# Fitting an antibody to a helical histidine kinase surface

This site mixes leucine and phenylalanine side chains with several acidic ones. A binder has to cover the oily groups while compensating any charges it takes out of water. The target is a chemotaxis protein histidine kinase from Litoreibacter, possibly just one domain of it, and the binder is an antibody Fv. Every structure and binding outcome here is computed, not measured.

Target sequence: MLNWSRVAELKDDLGAEDFQEVTALFLEEVEEKLAALGDAPPADDLHFLKGSAANLGFEGFRAMCERMEQMPAAPPVAELHALYQQSKTAFLEGLQT

Starting design: VH: EVQLQQSGAELVRPGALVKLSCKASGFSTNFYDIHWVKQRPEQGLELIGWISPDDGETIYDPKFQDKASITADTSSNTAYLQLSSLTSEDTAVYYCARQVVVYLGYWGQGTTLTVSS VL: DIKMTQSPSSMSASLGESVTITCKASRDIGRRLSWYQQKPWKSPKTLIYYANIRVDGVPSRFSGSGSGQDYSLTISSLESDDTATYYCLQGYSDLWTFGSGTKLELK

Predicted complex (target, then binder):
């Protein structure tokens, strides 16, 4: 689901204060892209989401974006939305510990 | 501490091929996206392209698509830039840089390439 | 392919003055703009990312602003150590693009 070692490196790279601000802004931008997806997402949008997920350590979401990018009969976009929300929830909960 | 250590200066003849390296160290996880940047003497920064070590995907500026080949070895945390059919126009400093979300957060020291007959 | 138009190409300024460097993107880049300082014979150093967030250790006299297509870097209370070339970089598209650079010299 999440690569917590990658998340920890990102926090070290940015510092604690900037990490909170930047990740919040970045998640908002990813959510805007997701909301604009139709039933047949363009490959460029999936590629953008995959790269964004990799940088944030959202490994499960990254893998699904990659799968959808490669396979026309990939999971429905609704499953991508659900996995993102699950990843975001786990991410925010993990940061509180 | 995060470091990008680039290979040493190169002096080569026109028409030759050279492979420059960029070794990442000090990370607690695997290698991240590496961008390669060219700077000719007294000129600006030009992005050549980048590679994602996670899936090996490469993207090039069309200007460099027939000149450059970017590869990575995730087991050694090393990225490579290969330049072919060298001419005097390839004389430059070449930087590698590691992406942090939406910016280039860490830079190598640069490798000077001189193409001289 | 996103083009970055950076201006001015060069400028001179006095110690203690304030200067502003601008970058215009050919399309909206969603604040995915960063600024770099490069001194002669050295690697670039990141100053600002996501339009206005300073990297740790960068003095507060460096400030960034902008959104959409229009971005600026302002350097207040100029010091002689600020002599350098400054670049913007858009990080929105698959291939990122630099501005052409601004050489800043202190009189």
């Amino acid at each position: 689901m999440l690569n917590w070692s990658r998340v920890a490196e990102l926090k070290d790279d940015l510092g604690a204060e900037d990490f909170q601000e930047v990740t919040a802004l970045f998640l908002e931008e990813v959510e805007e892209k997701l909301a604009a997806l139709g039933d047949a997402p363009p490959a460029d949008d999936l590629h953008f989401l995959k790269g964004s997920a990799a940088n944030l350590g959202f490994e499960g979401f990254r893998a699904m974006c990659e799968r959808m990018e490669q396979m026309p009969a990939a999971p429905p976009v609704a499953e991508l939305h659900a996995l993102y929300q699950q990843s975001k929830t786990a991410f925010l909960e993990g940061l509180q510990t | 501490e995060v470091q990008l250590q680039q290979s040493g200066a190169e002096l080569v003849r026109p028409g030759a091929l050279v492979k420059l390296s960029c070794k990442a160290s000090g990370f607690s996880t695997n290698f991240y996206d590496i961008h390669w940047v060219k700077q000719r003497p007294e000129q600006g920064l030009e992005l050549i392209g980048w590679i994602s070590p996670d899936d090996g995907e490469t993207i090039y500026d069309p200007k460099f698509q027939d000149k450059a080949s970017i590869t990575a070895d995730t087991s050694s945390n090393t990225a490579y830039l290969q330049l072919s059919s060298l001419t005097s126009e390839d004389t430059a400093v070449y930087y590698c840089a590691r992406q942090v979300v939406v910016y280039l957060g860490y830079w190598g020291q640069g490798t000077t390439l001189t193409v001289s007959s | 392919d996103i083009k970055m138009t950076q201006s001015p190409s060069s400028m001179s300024a006095s110690l203690g003055e304030s200067v502003t460097i601008t970058c215009k993107a050919s399309r909206d880049i969603g604040r995915r703009l960063s600024w770099y300082q490069q001194k002669p014979w050295k690697s670039p150093k990141t100053l600002i990312y996501y339009a206005n967030i300073r990297v740790d250790g960068v003095p507060s006299r460096f400030s960034g602003s902008g959104s959409g297509q229009d971005y600026s870097l302002t350097i207040s209370s100029l010091e002689s150590d600020d002599t350098a070339t400054y670049y913007c970089l858009q990080g929105y598209s698959d291939l990122w693009t630099f501005g052409s650079g601004t050489k800043l010299e202190l009189k």

The prefixes H: and L: mark the antibody's heavy and light chains, and unprefixed residues belong to the target. Numbering is sequential along each chain. Each variant is made from, and compared with, the best design so far, called the incumbent.

## CDR-H3 and the surrounding loops

What do H:Val100→Ile and H:Val101→Leu do in CDR-H3?

Result: Predicted affinity increases greatly, and this variant becomes the incumbent. H:Ile100 keeps valine's contact with Asp13 and also reaches Leu14. H:Leu101 still lies against Leu10 and Phe26, and packing replaces its backbone hydrogen bond to Asn55. The larger side chains probably fill this hydrophobic patch better, though neither can be credited alone.

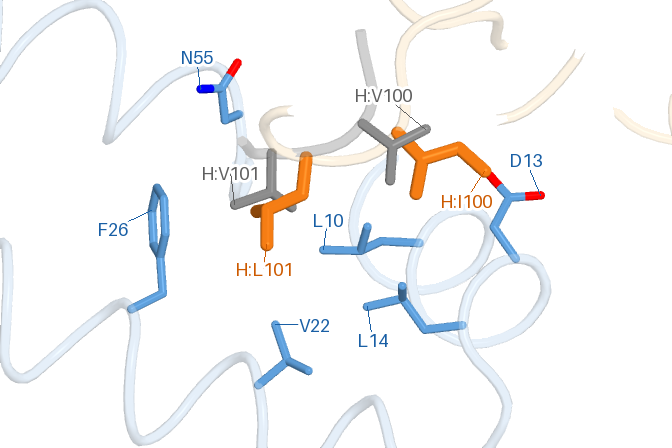
H:Val100→Ile and H:Val101→Leu near Leu10, Asp13, Leu14 and Phe26, with old side chains gray, new ones orange and target residues blue. Dashes in these pictures mark polar contacts in a single prediction; the text counts only contacts that most of the models share.

What follows from H:Thr29→Ser, H:Tyr103→Phe, L:Leu33→Val and L:Arg54→Leu?

Result: The set is predicted to boost binding, and all four mutations are carried forward. H:Phe103 rests on Leu14 as the tyrosine did, while the other three positions have little or no target contact. The contacts do not explain the gain.

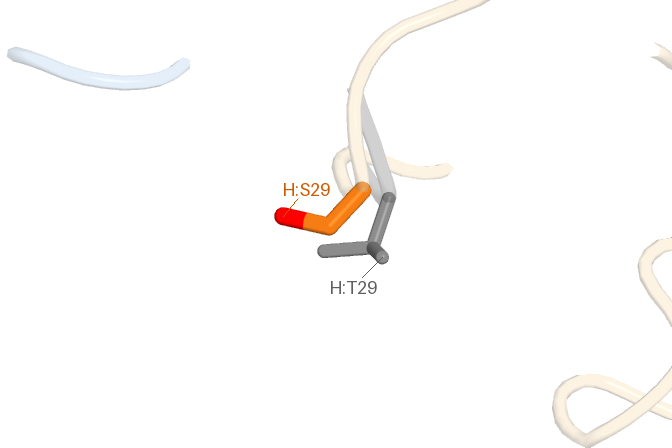
H:Thr29→Ser, with no target residue near enough to draw.

How do H:Ser28→Ala and H:Pro53→Met fare?

Result: Predicted affinity decreases, so the incumbent stays. H:Ala28 keeps a backbone hydrogen bond to Glu9 but lacks the hydroxyl that made a second one. H:Met53 has no steady target contact, although its neighbor H:Asp54 loses a salt bridge to Arg6. Either polar loss may contribute.

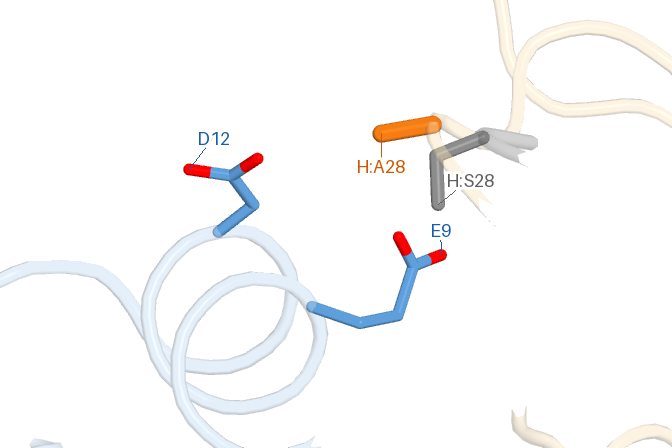
H:Ser28→Ala beside Glu9 and Asp12.

## The light-chain face and CDR-H1

What is the effect of L:Ile29→Leu, L:Leu54→Pro, L:Tyr92→Asn and L:Asp94→Ser?

Result: They are predicted to diminish binding and are dropped. The first two positions remain marginal to the interface. In CDR-L3, L:Asn92 only grazes Phe48, where tyrosine packed, and L:Ser94 gives up aspartate's hydrogen bond and packing with His47. The smaller side chains plausibly fall short of this patch.

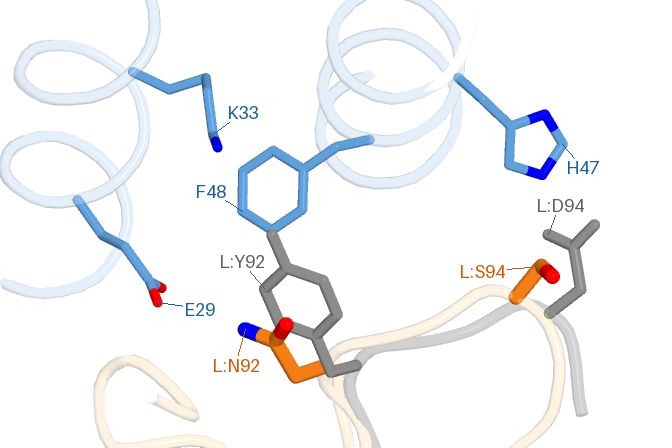
L:Tyr92→Asn and L:Asp94→Ser near His47 and Phe48.

What happens with H:Ser28→Pro, H:Tyr32→Arg, L:Tyr49→Arg and L:Tyr50→Phe?

Result: Predicted affinity is essentially unchanged, and the incumbent is retained. H:Arg32 forms a salt bridge with Glu9, and L:Arg49 another with Asp18. However, H:Arg32 sits near the positive Arg6, L:Arg49 gives up packing on Leu14 and Val22, and H:Pro28 and L:Phe50 lose hydrogen bonds to Glu9 and Glu29, respectively. Gains and losses may cancel.

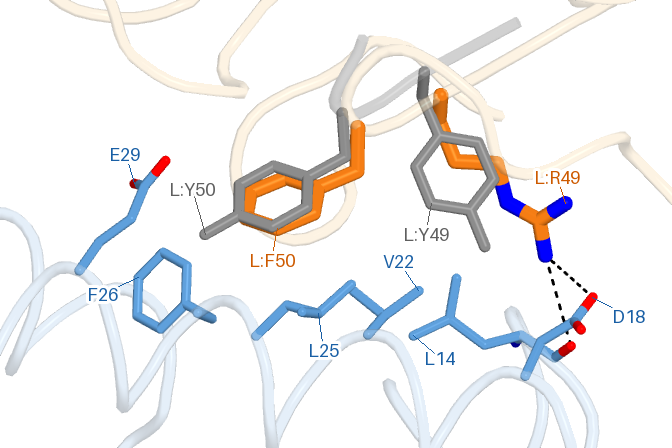
L:Tyr49→Arg and L:Tyr50→Phe with Leu14, Asp18, Leu25, Phe26 and Glu29.

## The hydrophobic center

How does the design respond to H:Ser28→Thr, H:Gln99→Glu, H:Ile100→Val and H:Leu101→Val?

Result: Predicted affinity decreases sharply, and the variant is discarded. The restored valines resume their starting contacts, without packing on Leu14 or Asn55. H:Thr28 loses both hydrogen bonds to Glu9, and H:Glu99, which scarcely meets Asn55, adds negative charge opposite an acidic site. Several costs may accumulate.

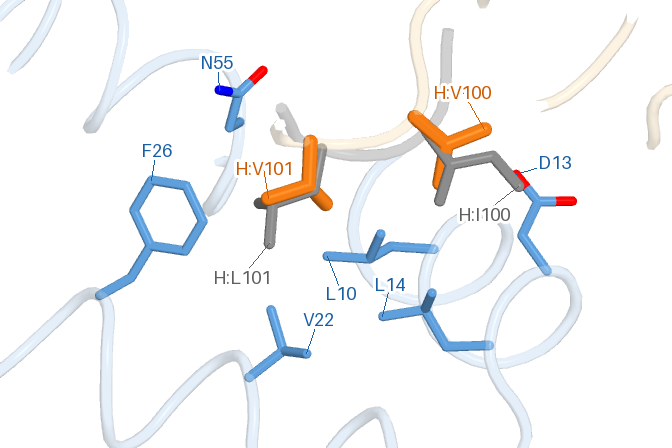
H:Ile100→Val and H:Leu101→Val near Leu10, Leu14, Phe26 and Asn55.

What if H:Ile100→Val comes with L:Tyr49→Arg, L:Tyr92→Gly and L:Asp94→Phe?

Result: This combination is predicted to diminish binding greatly and is not kept. H:Val100 retains both Asp13 and Leu14 here, which points toward the light chain. L:Arg49 trades hydrophobic packing for an Asp18 salt bridge, L:Gly92 has no ring to cover Phe48, and L:Phe94 meets His47 and Lys50 without aspartate's hydrogen bond.

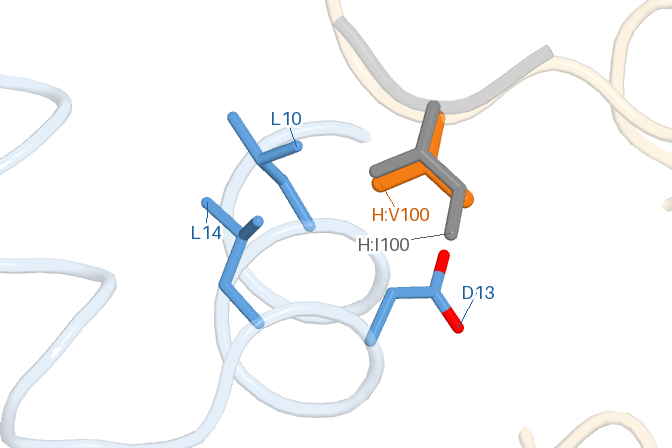
H:Ile100→Val beside Leu10, Asp13 and Leu14.

What do H:Leu101→Phe and L:Tyr92→Phe bring?

Result: A large decrease in predicted affinity leaves the incumbent in place. H:Phe101 keeps leucine's partners and adds Val22, while L:Phe92 stays on Phe48. Elsewhere, hydrogen bonds from H:Ser28 to Glu9 and H:Tyr106 to Asp13 disappear. The bulky H:Phe101 may shift the fit, but the local contacts alone do not explain the loss.

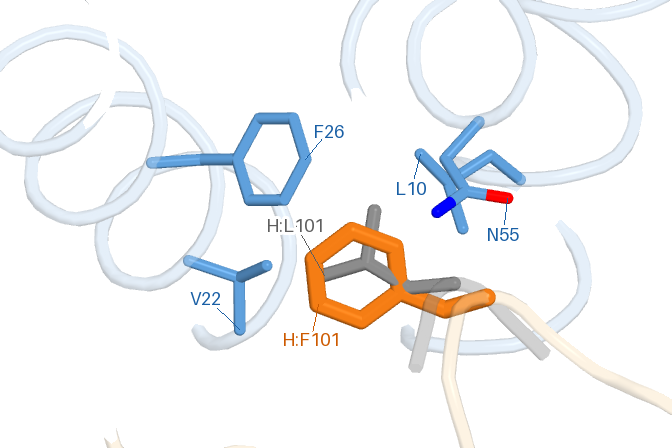
H:Leu101→Phe among Leu10, Val22, Phe26 and Asn55.

How do L:Tyr50→Asn and L:Tyr92→Leu compare with the incumbent?

Result: Predicted affinity decreases steeply, and both tyrosines stay. L:Tyr50 covers Leu25 and Phe26 while hydrogen bonding to Glu29, whereas asparagine merely brushes Leu25. Since L:Leu92 still contacts Phe48, losing L:Tyr50 is the likelier cause.

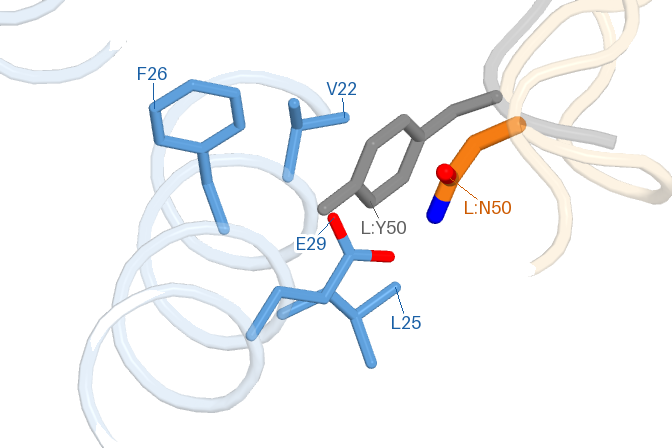
L:Tyr50→Asn near Val22, Leu25, Phe26 and Glu29.

## Around the acidic side chains

What comes of H:Phe31→Leu and L:Gly30→Ala?

Result: The pair is predicted to diminish binding and is set aside. H:Leu31 loses a faint contact with Arg6, and L:Ala30 skims Glu29 as glycine did. New polar contacts even appear elsewhere, so the decline has no clear structural explanation.

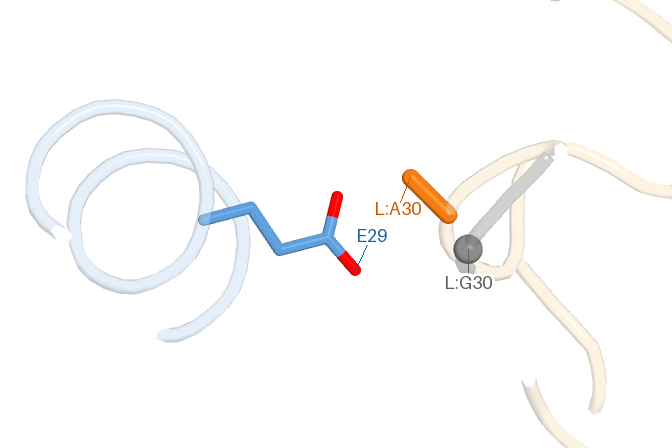
L:Gly30→Ala beside Glu29.

What do H:Gln99→Tyr and H:Ile100→Lys do?

Result: Predicted affinity decreases greatly, and neither is retained. The complex cannot be modelled reliably, so its contacts are unknown. Lysine may fit poorly where isoleucine lay against Leu14, despite nearby Asp13, or tyrosine may crowd a position that only grazed Asn55.

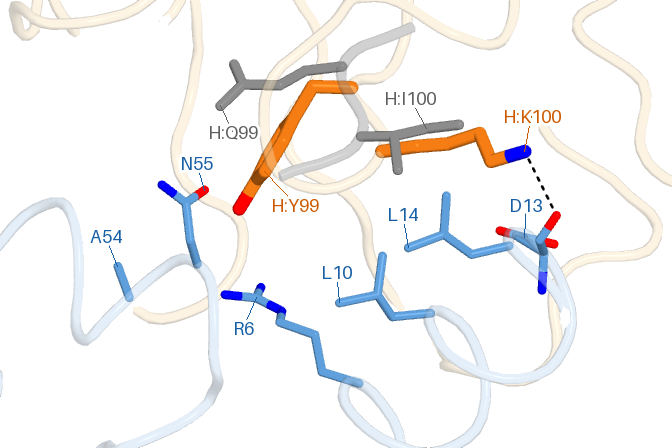
H:Gln99→Tyr and H:Ile100→Lys with Leu10, Asp13, Leu14 and Asn55.

How do H:Arg98→Lys, L:Arg32→Lys, L:Tyr49→Ile and L:Tyr50→Gly fare?

Result: They are predicted to diminish binding markedly, and the incumbent stands. H:Lys98 preserves the Asp13 salt bridge but lies near Arg6. L:Lys32 still touches Glu29, yet loses arginine's salt bridge there, its hydrogen bond to Ser52 and its packing on Phe26 and Phe48. Charge alone seems not to replace the flat guanidinium group. Removing the tyrosines also sacrifices contacts with Leu14, Phe26 and Glu29.

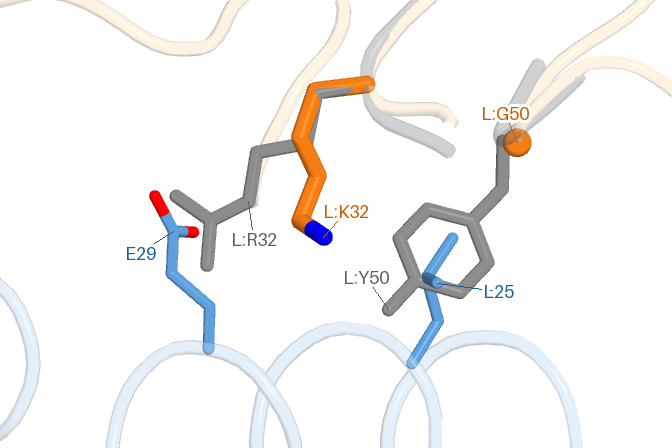
L:Arg32→Lys and L:Tyr50→Gly near Leu25 and Glu29, with the old binder overlaid on the new pose.

## CDR-H1 and the central contacts

What follows from H:Phe31→Tyr, H:Tyr32→Ser, H:Asp33→Lys and H:Ile100→Val?

Result: Predicted affinity increases, making this the incumbent. H:Tyr31 settles against Ser5, Arg6 and Glu9, where phenylalanine only brushed Arg6. H:Ser32 replaces ring packing on Glu9 with side-chain and backbone hydrogen bonds, and H:Asn30 and H:Tyr31 add backbone bonds to it. H:Lys33 has no steady contact, and H:Val100 keeps isoleucine's partners. The regrouping around Glu9 probably helps, although no mutation is isolated.

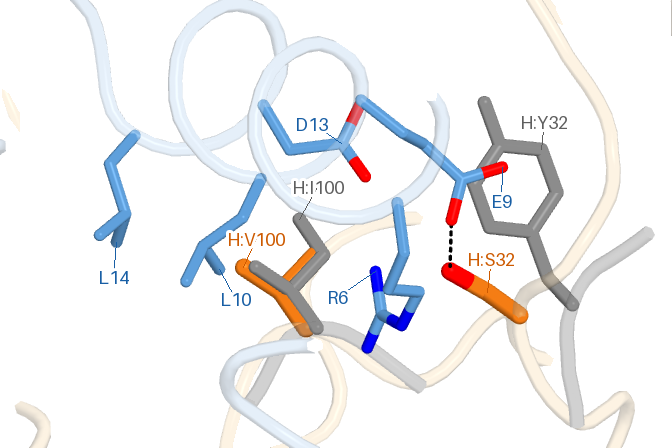
H:Tyr32→Ser and H:Ile100→Val near Arg6, Glu9, Asp13 and Leu14.

What happens with H:Leu101→Gln, L:Arg31→Lys, L:Arg32→Asn and L:Tyr92→Ile?

Result: Predicted affinity decreases sharply, and the variant is dropped. No dependable binding arrangement emerges. Plausible costs include a polar amide facing Leu10 and Phe26, the loss of the many L:Arg32 contacts, and removal of the ring on Phe48.

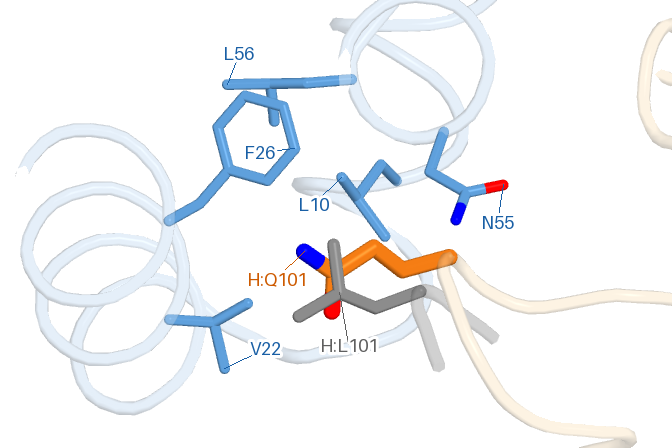
H:Leu101→Gln with Leu10, Val22, Phe26, Asn55 and Leu56.

What is the effect of H:Ser29→Met and L:Tyr49→Ile?

Result: The pair is predicted to diminish binding greatly and is discarded. H:Ser29 hydrogen bonds to Glu9 in the incumbent, but methionine makes no steady contact, and neighboring bonds to Glu9 and Asp12 vanish. L:Ile49 hardly reaches Leu14 and Val22 and has no hydroxyl for Asp18. Both changes may matter.

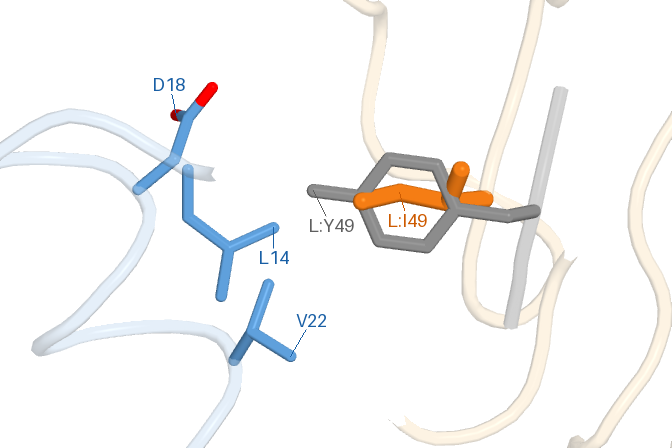
L:Tyr49→Ile beside Leu14, Asp18 and Val22.

How do H:Ser29→Leu, H:Tyr31→Phe, H:Leu101→Ile and L:Tyr50→Ile fare?

Result: Predicted affinity decreases by a wide margin, so the incumbent holds. H:Leu29 and H:Phe31 lose their hydrogen bonds to Glu9, and the latter also leaves Arg6. L:Ile50 contacts Val22 and Phe26 but gives up Leu25 and Glu29. H:Ile101 keeps Leu10 and Phe26 and adds Asn55, so the other mutations look more costly.

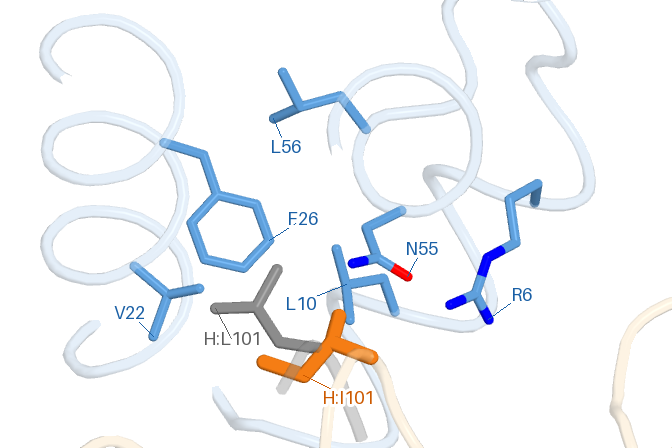
H:Leu101→Ile near Leu10, Val22, Phe26 and Asn55.

## The whole interface

The best design carries H:Thr29→Ser, H:Phe31→Tyr, H:Tyr32→Ser, H:Asp33→Lys, H:Val101→Leu, H:Tyr103→Phe, L:Leu33→Val and L:Arg54→Leu. Its interface is modelled with confidence, and its predicted affinity is far above that of the starting design.

Final design: VH: EVQLQQSGAELVRPGALVKLSCKASGFSSNYSKIHWVKQRPEQGLELIGWISPDDGETIYDPKFQDKASITADTSSNTAYLQLSSLTSEDTAVYYCARQVLVFLGYWGQGTTLTVSS VL: DIKMTQSPSSMSASLGESVTITCKASRDIGRRVSWYQQKPWKSPKTLIYYANILVDGVPSRFSGSGSGQDYSLTISSLESDDTATYYCLQGYSDLWTFGSGTKLELK

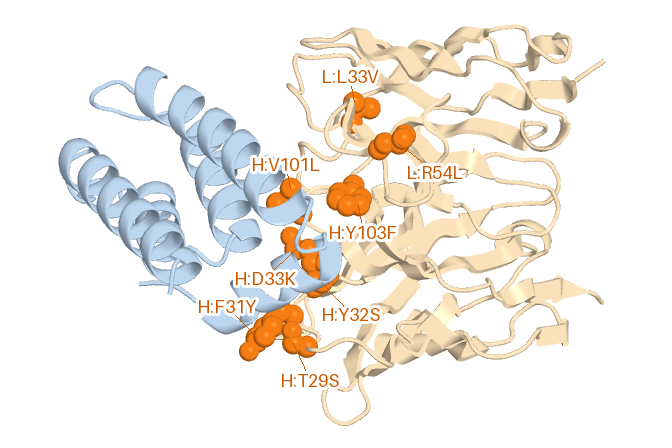
The final complex, with the target pale blue, the binder pale orange and side chains that differ from the start as orange spheres.

At the center, the predictions favor nonpolar side chains: H:Leu101 against Leu10 and Phe26, with H:Val100 or H:Ile100 and H:Phe103 against Leu14. Around it, they favor groups that both pack and hydrogen bond. L:Tyr49 spans Leu14, Val22 and Asp18, while L:Tyr50 and L:Arg32 share Phe26 and Glu29. L:Tyr92 and L:Asp94 extend the interface to Phe48 and His47.

For Glu9, the favored arrangement is a cluster of hydrogen bonds from H:Ser29 through H:Ser32, using small hydroxyl side chains and the backbone. H:Arg98 supplies positive charge to both Glu9 and Asp13.

Although the mutations come in groups, the predictions argue against shrinking the light-chain contact tyrosines, replacing L:Arg32, or exchanging H:Ser29 for a large hydrophobic residue. They also disfavor a charged replacement for H:Val100 and a polar or aromatic one for H:Leu101. An added salt bridge is not expected to help when it costs hydrophobic packing.